Student: The target is a HEPN domain-containing protein from a Deltaproteobacteria bacterium.

Target sequence: MIGEERMERVKAARKWMEMARSVLLKAKAAAGRDGVFYEDLCFDLYQAAERALIAYLFYLQQGLPPVRGLEVMLTHMSLRGIAVPEWMRDLVKLDRYASVPKWPWFQRPVSKTDYWEALDLAERILEWVEEAFESEEMVQKCHNGR

Starting minibinder: MKSLYDRVREAIKKHGGDKKRVAKEIYNILKELISKLREEEEEVHRAKYIAFIAVLFFAMGDEELAEEVDENENLDDLLERLEKKLSKL

In silico complex, binder last:
């Protein structure tokens, strides 16, 4: 029984990572093209990071909160005792992009430099989660609260 | 500028494993932030604060209540429900 539930959560985690990689690739493929706004690309990068964290929670066999937002998800992880590396705090910066499709009146212009920062964070979180899936050392760090 | 997440981390460190005190401090932080919310910013920030309230319900073990939180609910009403739940811990 436990093994079957764990396998289902691992399959879900893999699916979420596929979707994270897909939206990351979409943002990179469109970057720099005429008519493509950095606001839209950074929303995609926000989604990539969100999907990676969802994948991570599935992999850890953790409950998935019924919410959207990176700051909220990091809060959830911390309240559950899941280790959140210091660099991961920077993901909160991507939350400003979550409102792009709903509240454009709050958007400050998004620069090419903003895009590069968002891309670096999105790539870093995806790499980090993939390594955690395959690393006993990363699993031990999460278990020990480091 | 400290994020809400940074303040949550500090509360967890400050109170250790005392779930009631952590939850109450986060509640007070949310109450402060919501009281400062300007009308022109309400719709953008509303979803975030509702999500934090839901996560707090989730952390207190009430996953059913966390999933019942409606994005259209009044923030003051949600804070009152959270306060009531905290008083029963």
């Amino acid at each position: 029984m436990i093994g079957e539930e764990r396998m289902e959560r691992v399959k879900a985690a893999r699916k979420w990572m596929e979707m994270a990689r897909s939206v990351l690739l979409k943002a990179k493929a469109a970057a720099g093209r005429d008519g493509v706004f950095y606001e839209d690309l950074c929303f995609d990068l926000y989604q990539a990071a969100e999907r990676a964290l969802i994948a991570y929670l599935f992999y850890l066999q953790q409950g998935l909160p019924p919410v959207r937002g990176l700051e909220v998800m990091l809060t959830h992880m911390s309240l559950r005792g899941i280790a959140v590396p210091e660099w991961m705090r920077d993901l909160v910066k991507l939350d400003r992009y979550a409102s792009v499709p709903k509240w454009p009146w709050f958007q400050r212009p998004v620069s090419k430099t903003d895009y590069w920062e968002a891309l670096d964070l999105a790539e870093r979180i995806l790499e980090w989660v993939e390594e955690a899936f395959e690393s006993e050392e990363m699993v031990q760090k999460c278990h020990n609260g480091r | 500028m400290k994020s809400l997440y940074d303040r949550v981390r500090e509360a967890i460190k400050k109170h250790g494993g005392d779930k009631k005190r952590v939850a109450k401090e986060i509640y007070n932080i949310l109450k402060e932030l919501i009281s400062k919310l300007r009308e022109e910013e309400e719709e953008v920030h509303r979803a975030k604060y509702i999500a934090f309230i839901a996560v707090l319900f989730f952390a207190m073990g009430d996953e059913e209540l966390a999933e019942e939180v409606d994005e259209n609910e009044n923030l003051d009403d949600l804070l009152e429900r959270l306060e009531k739940k905290l008083s029963k811990l």

Tutor: All structures and outcomes here are computed predictions rather than measurements, and real binding may differ.

Student: The first candidate is L4->N, in binder helix 1, where L4 makes a backbone hydrogen bond to target E71. What happens?

Tutor: It is predicted to be very damaging. The backbone bond survives, but other contacts go, including binder Y5's hydrogen bond to target S78. A nonpolar side chain may seat this helix better.

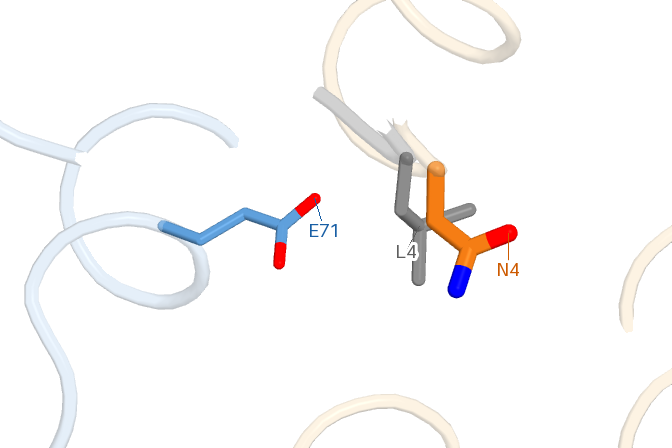
L4->N beside target E71, with the old side chain gray, the new one orange and target residues blue. These views use one predicted model apiece and draw its polar contacts as dashes; the text goes by what most predictions agree on, which may be fewer bonds.

Student: What about V44->M in helix 3? The valine rests against target W103 and F106.

Tutor: It is predicted to be tolerated, and the starting design remains our reference. Methionine has no lasting target contact, and binder K48 loses its salt bridge to target E71, so these interactions seem dispensable.

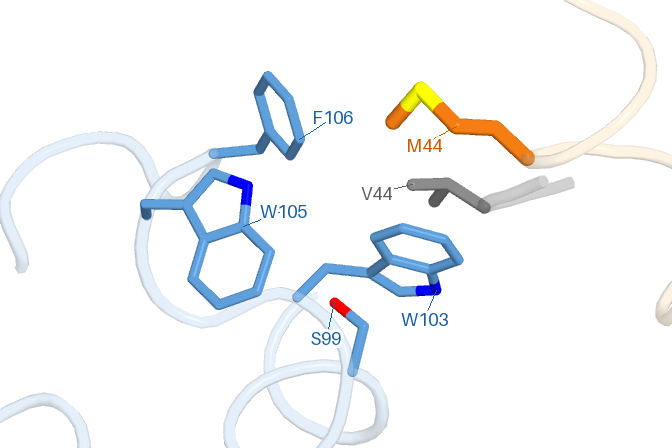
V44->M with target S99, W103, W105 and F106.

Student: And F58->E? This helix 3 ring covers target G63, L64, P65 and H76.

Tutor: That candidate is predicted to bind far more weakly. Glutamate only grazes target P65 and P66, and a charged group probably cannot replace the ring's broad nonpolar surface.

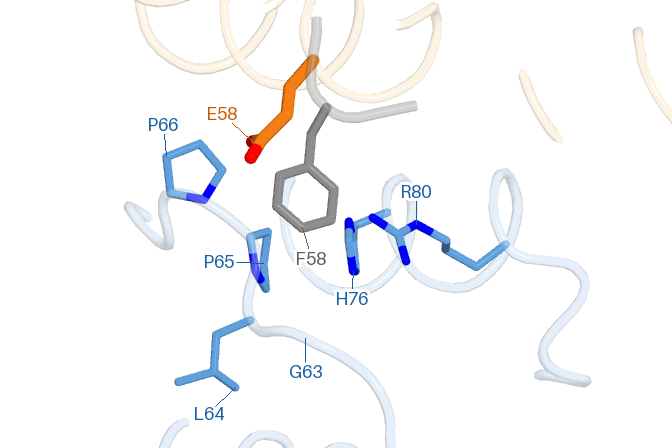
F58->E with target G63, L64, P65, P66 and H76.

Student: In helix 1, R9 forms a salt bridge with target E86 and lies against the like-charged target R89. How does R9->G fare?

Tutor: It is predicted to destabilize the complex. Both contacts disappear. Losing the charge pair, along with glycine's poor fit in helices, likely outweighs any relief from repulsion.

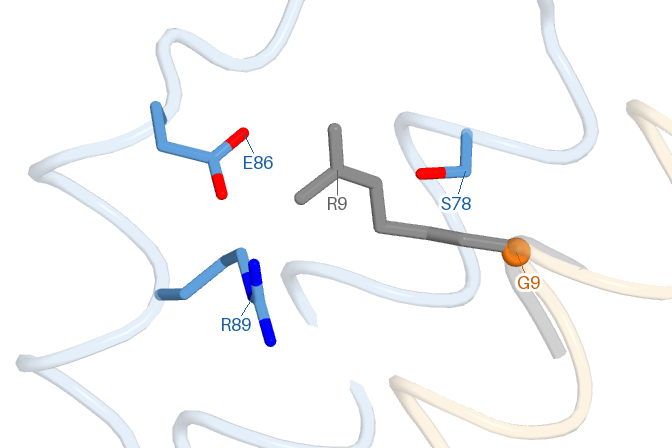
R9->G with target S78, E86 and R89.

Student: E43->K reverses a charge in helix 3, where the glutamate touches target W103. Does it matter?

Tutor: The mutation is predicted to be neutral, so the reference stands. Lysine finds no steady partner, suggesting that the original contact adds little.

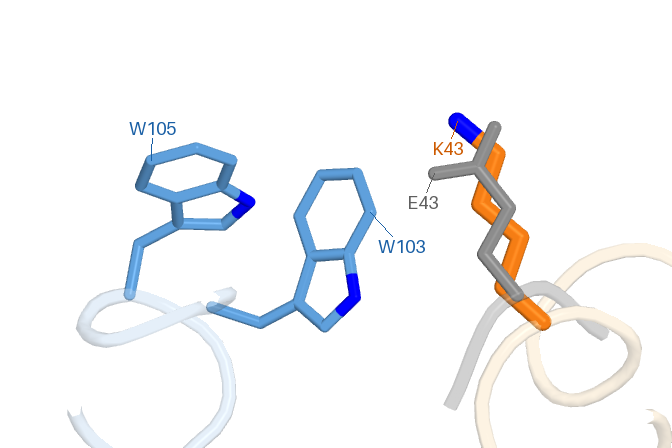
E43->K with target W103 and W105.

Student: Next come L4->V, K19->M in helix 2 and D70->L in helix 4. Only L4 has a steady contact, its backbone bond to target E71.

Tutor: Together they are predicted to be advantageous, and this becomes the reference. V4 keeps the bond, and L70 meets target P66 and V67. Binder S3 and E43 gain hydrogen bonds to target E71 and W103, respectively, though Y5 loses its bond to target S78. Leucine plausibly suits that nonpolar patch better than aspartate, but no mutation can be credited alone.

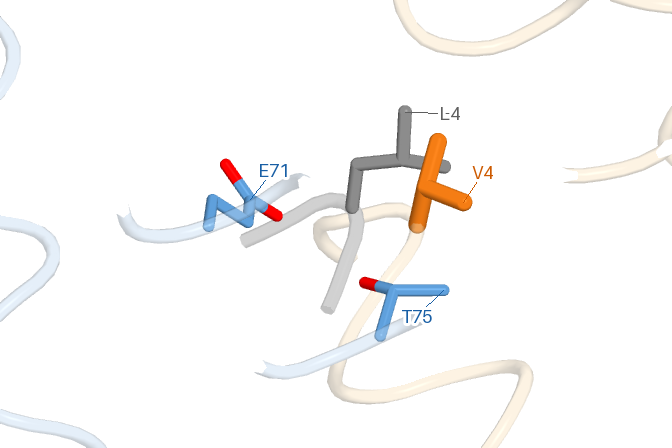
L4->V with target E71 and T75.

Student: In this reference, E42 in helix 3 leans on target F106. What does E42->R do?

Tutor: Predicted binding is about the same, and the mutation is not kept. Arginine makes no persistent contact, while gains and losses elsewhere may cancel.

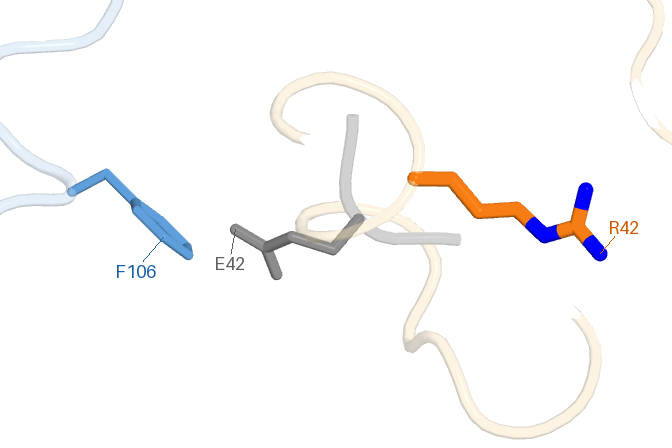
E42->R with target F106.

Student: How about D6->Y in helix 1, with V55->L and L56->Q in helix 3? D6 forms a salt bridge with target R89, V55 touches target V72 and H76, and L56 skims target T75 and L79.

Tutor: The set is predicted to be severely damaging. No reliable binding arrangement emerges, so the new contacts are unknown. A lost salt bridge, crowding at 55 or added polarity at 56 could each contribute.

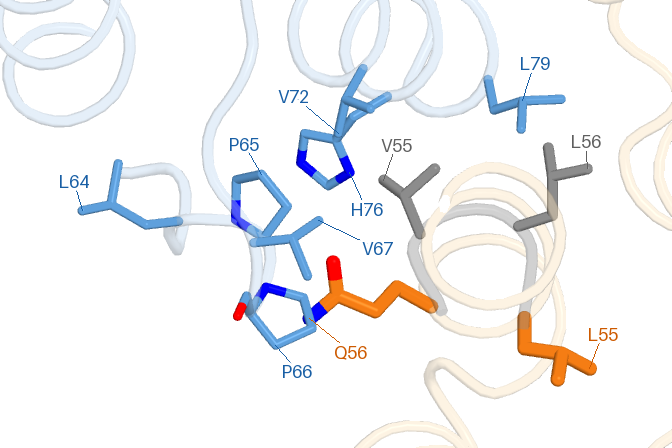
V55->L and L56->Q laid onto the reference's pose, with target residues including V67, V72, H76 and L79.

Student: And I26->W, where the helix 2 isoleucine contacts target L79?

Tutor: Much weaker binding is predicted. Tryptophan still reaches L79, but binder I12 no longer does, and binder F58 leaves target P66. The bulky ring may push its neighbours out of place.

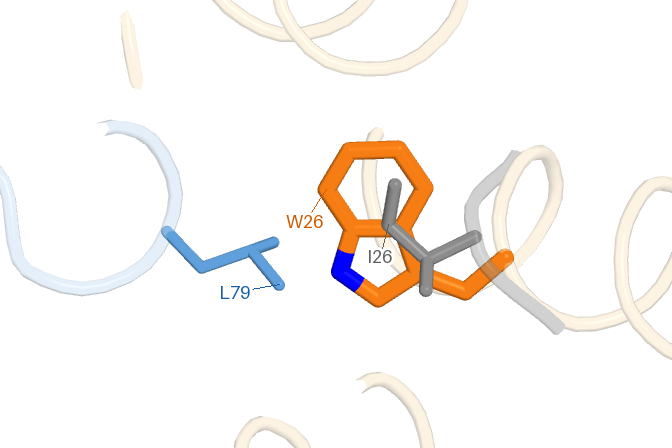
I26->W with target L79.

Student: Another candidate combines Y5->F and V8->I in helix 1 with M19->Y. Y5 lies against target E71, L74, T75 and R89, V8 meets target T75 and L79, and M19 has no regular partner.

Tutor: It is predicted to destabilize the complex greatly. F5 keeps those contacts and adds target V84, I8 loses target L79, and Y19 stays unengaged. The hydrogen bonds from binder S3 and E43 also go. The missing hydroxyl or added bulk might matter, but the contacts single out no cause.

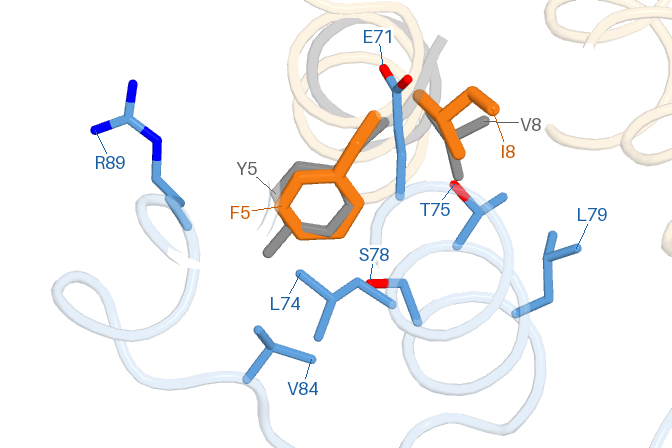
Y5->F and V8->I with target E71, L74, T75, L79, V84 and R89.

Student: What of D6->Q, E42->S and F58->Y? On the target, D6 pairs with R89, E42 touches F106, and F58 rests on P66 and H76.

Tutor: This candidate is predicted to bind far more weakly. Q6 only brushes R89, S42 loses its contact, and Y58 keeps both partners. Binder R9 now sits close to target R89, so removing the acid may leave repulsion uncompensated, although the other mutations could share the blame.

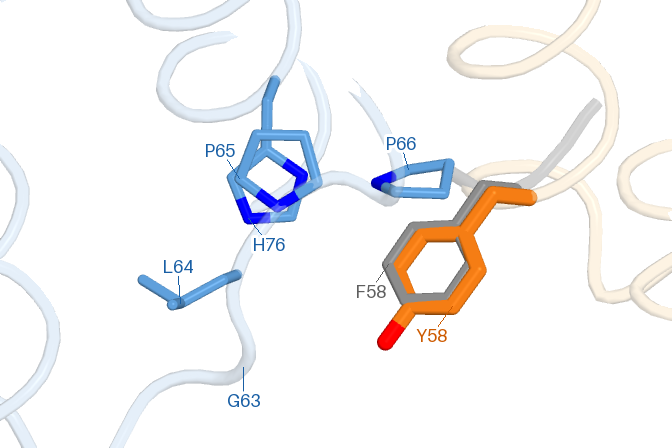
F58->Y with target G63, L64, P65, P66 and H76.

Student: V44->M comes up again, now on the current reference, where valine still touches target W103 and F106.

Tutor: Again it is predicted to be tolerated, and valine stays. This time methionine retains both contacts, which suggests a forgiving position.

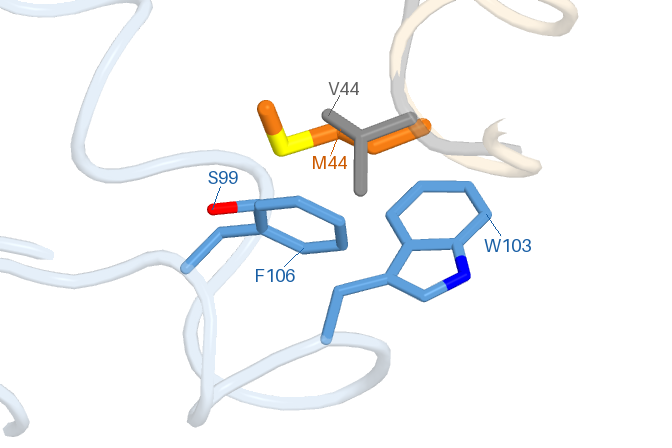
V44->M with target S99, W103 and F106.

Student: And R38->S, in a binder loop with no steady target contact?

Tutor: It is predicted to stabilize the complex and joins the reference. Serine does not engage the target either, but binder Y5, E40 and A51 gain contacts with target V92, F106 and V72, respectively, while some others lapse. The effect is presumably indirect, perhaps through how the loop positions helix 3.

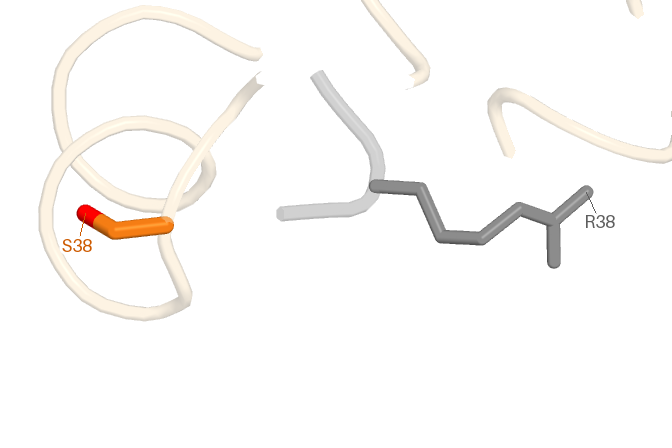
R38->S, with the earlier binder laid onto the new pose and no target residue close enough to draw.

Student: Now take I12->V in helix 1, with E43->Y and A51->I in helix 3. On the target, I12 contacts S78 and L79, E43 grazes W103, and A51 sits against V67 and V72.

Tutor: These are predicted to be highly damaging. V12 scarcely reaches its partners, Y43 has none, and I51 keeps only V67. Binder I26 also loses target L79. Shrinking one side chain while enlarging another may spoil the fit.

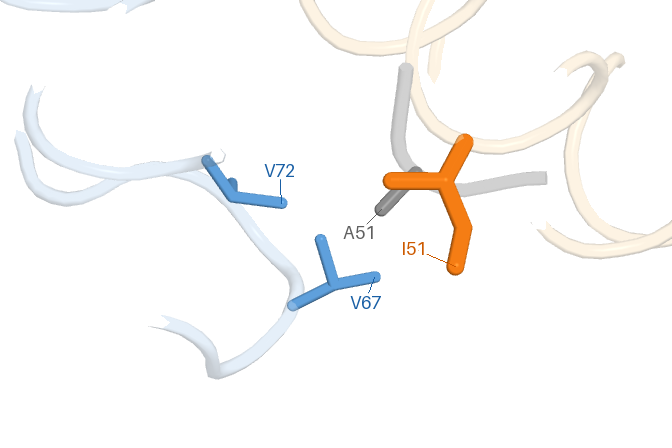
A51->I with target V67 and V72.

Student: What about I12->R, A51->Q and V55->A? I12 and A51 start from those same contacts, and V55 touches target V67, T75 and H76.

Tutor: The prediction is for much weaker binding. R12 and Q51 hydrogen-bond to the backbone of target S78 and R68, respectively, but give up target L79 and V72, and A55 makes only glancing contacts. The new polar bonds apparently cannot repay the lost nonpolar packing.

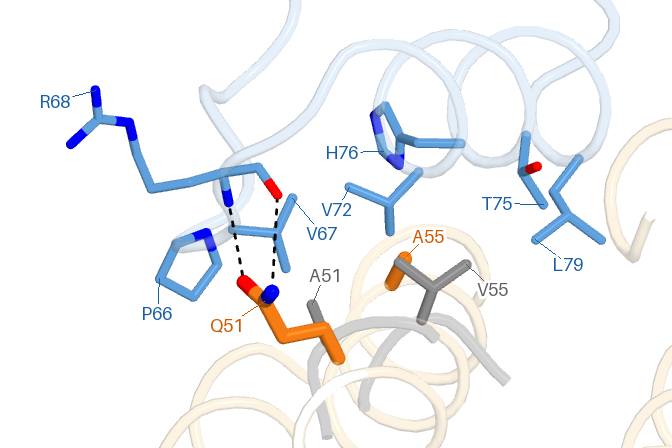
V55->A and A51->Q with target V67, R68, V72, T75, H76 and L79.

Student: And F52->L? This helix 3 ring lies against target E71, V72 and T75.

Tutor: It is predicted to be tolerated, leaving the reference unchanged. Leucine keeps V72 and T75, and binder K48 forms a salt bridge with E71. An aromatic ring seems unnecessary here.

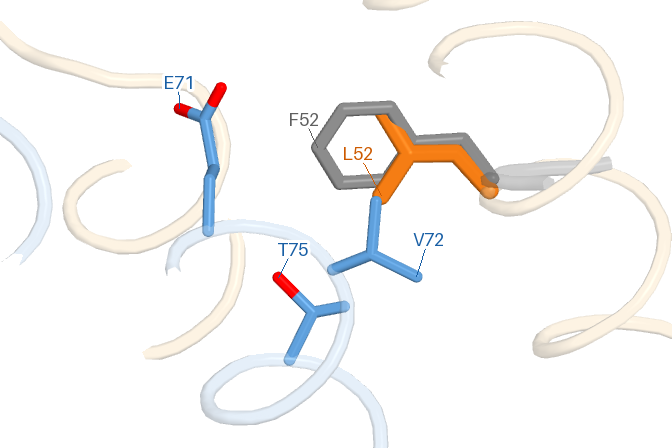
F52->L with target E71, V72 and T75.

Student: Which design is best overall?

Tutor: The one carrying L4->V, K19->M, R38->S and D70->L. It is predicted to bind far more tightly than the start, with a confidently modelled interface.

Final sequence: MKSVYDRVREAIKKHGGDMKRVAKEIYNILKELISKLSEEEEEVHRAKYIAFIAVLFFAMGDEELAEEVLENENLDDLLERLEKKLSKL

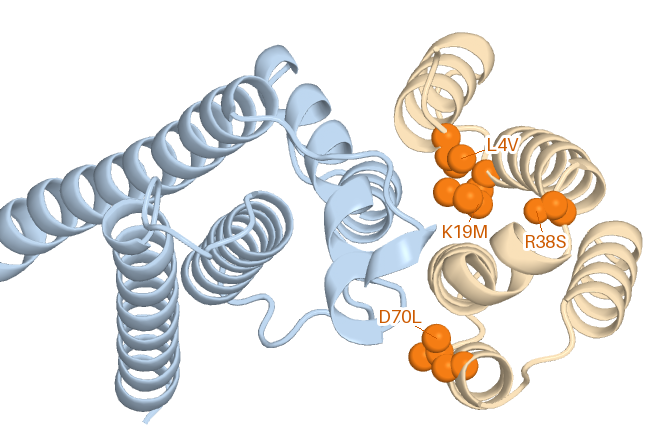
The final complex, with the target pale blue, the binder pale orange and side chains that differ from the start as orange spheres.

Student: So what does this target want from a binder?

Tutor: The predictions favor closely fitted nonpolar side chains against target V67, V72, T75 and L79, supplied by binder V8, I12, I26, A51, F52, V55 and A59, with F58 on target P66. Leucine also serves at 52.

In helix 1, they favor a nonpolar residue at 4, backbone bonds from 4 and 5 to target E71, and a tyrosine at 5 lying across target L74, T75 and R89. Binder D6 and R9 provide complementary charges for target R89 and E86. Binder positions 42 to 44 are more permissive, and serine is preferred to arginine at 38. L70 arrives in a favorable set, but its contacts are not among those of the final interface.

The predictions disfavor asparagine at 4, glycine at 9, tryptophan at 26 and glutamate at 58. Removing the acid at 6, or altering size or polarity at 5, 8, 12, 51 and 55, also looks risky, though that evidence comes only from combined mutations.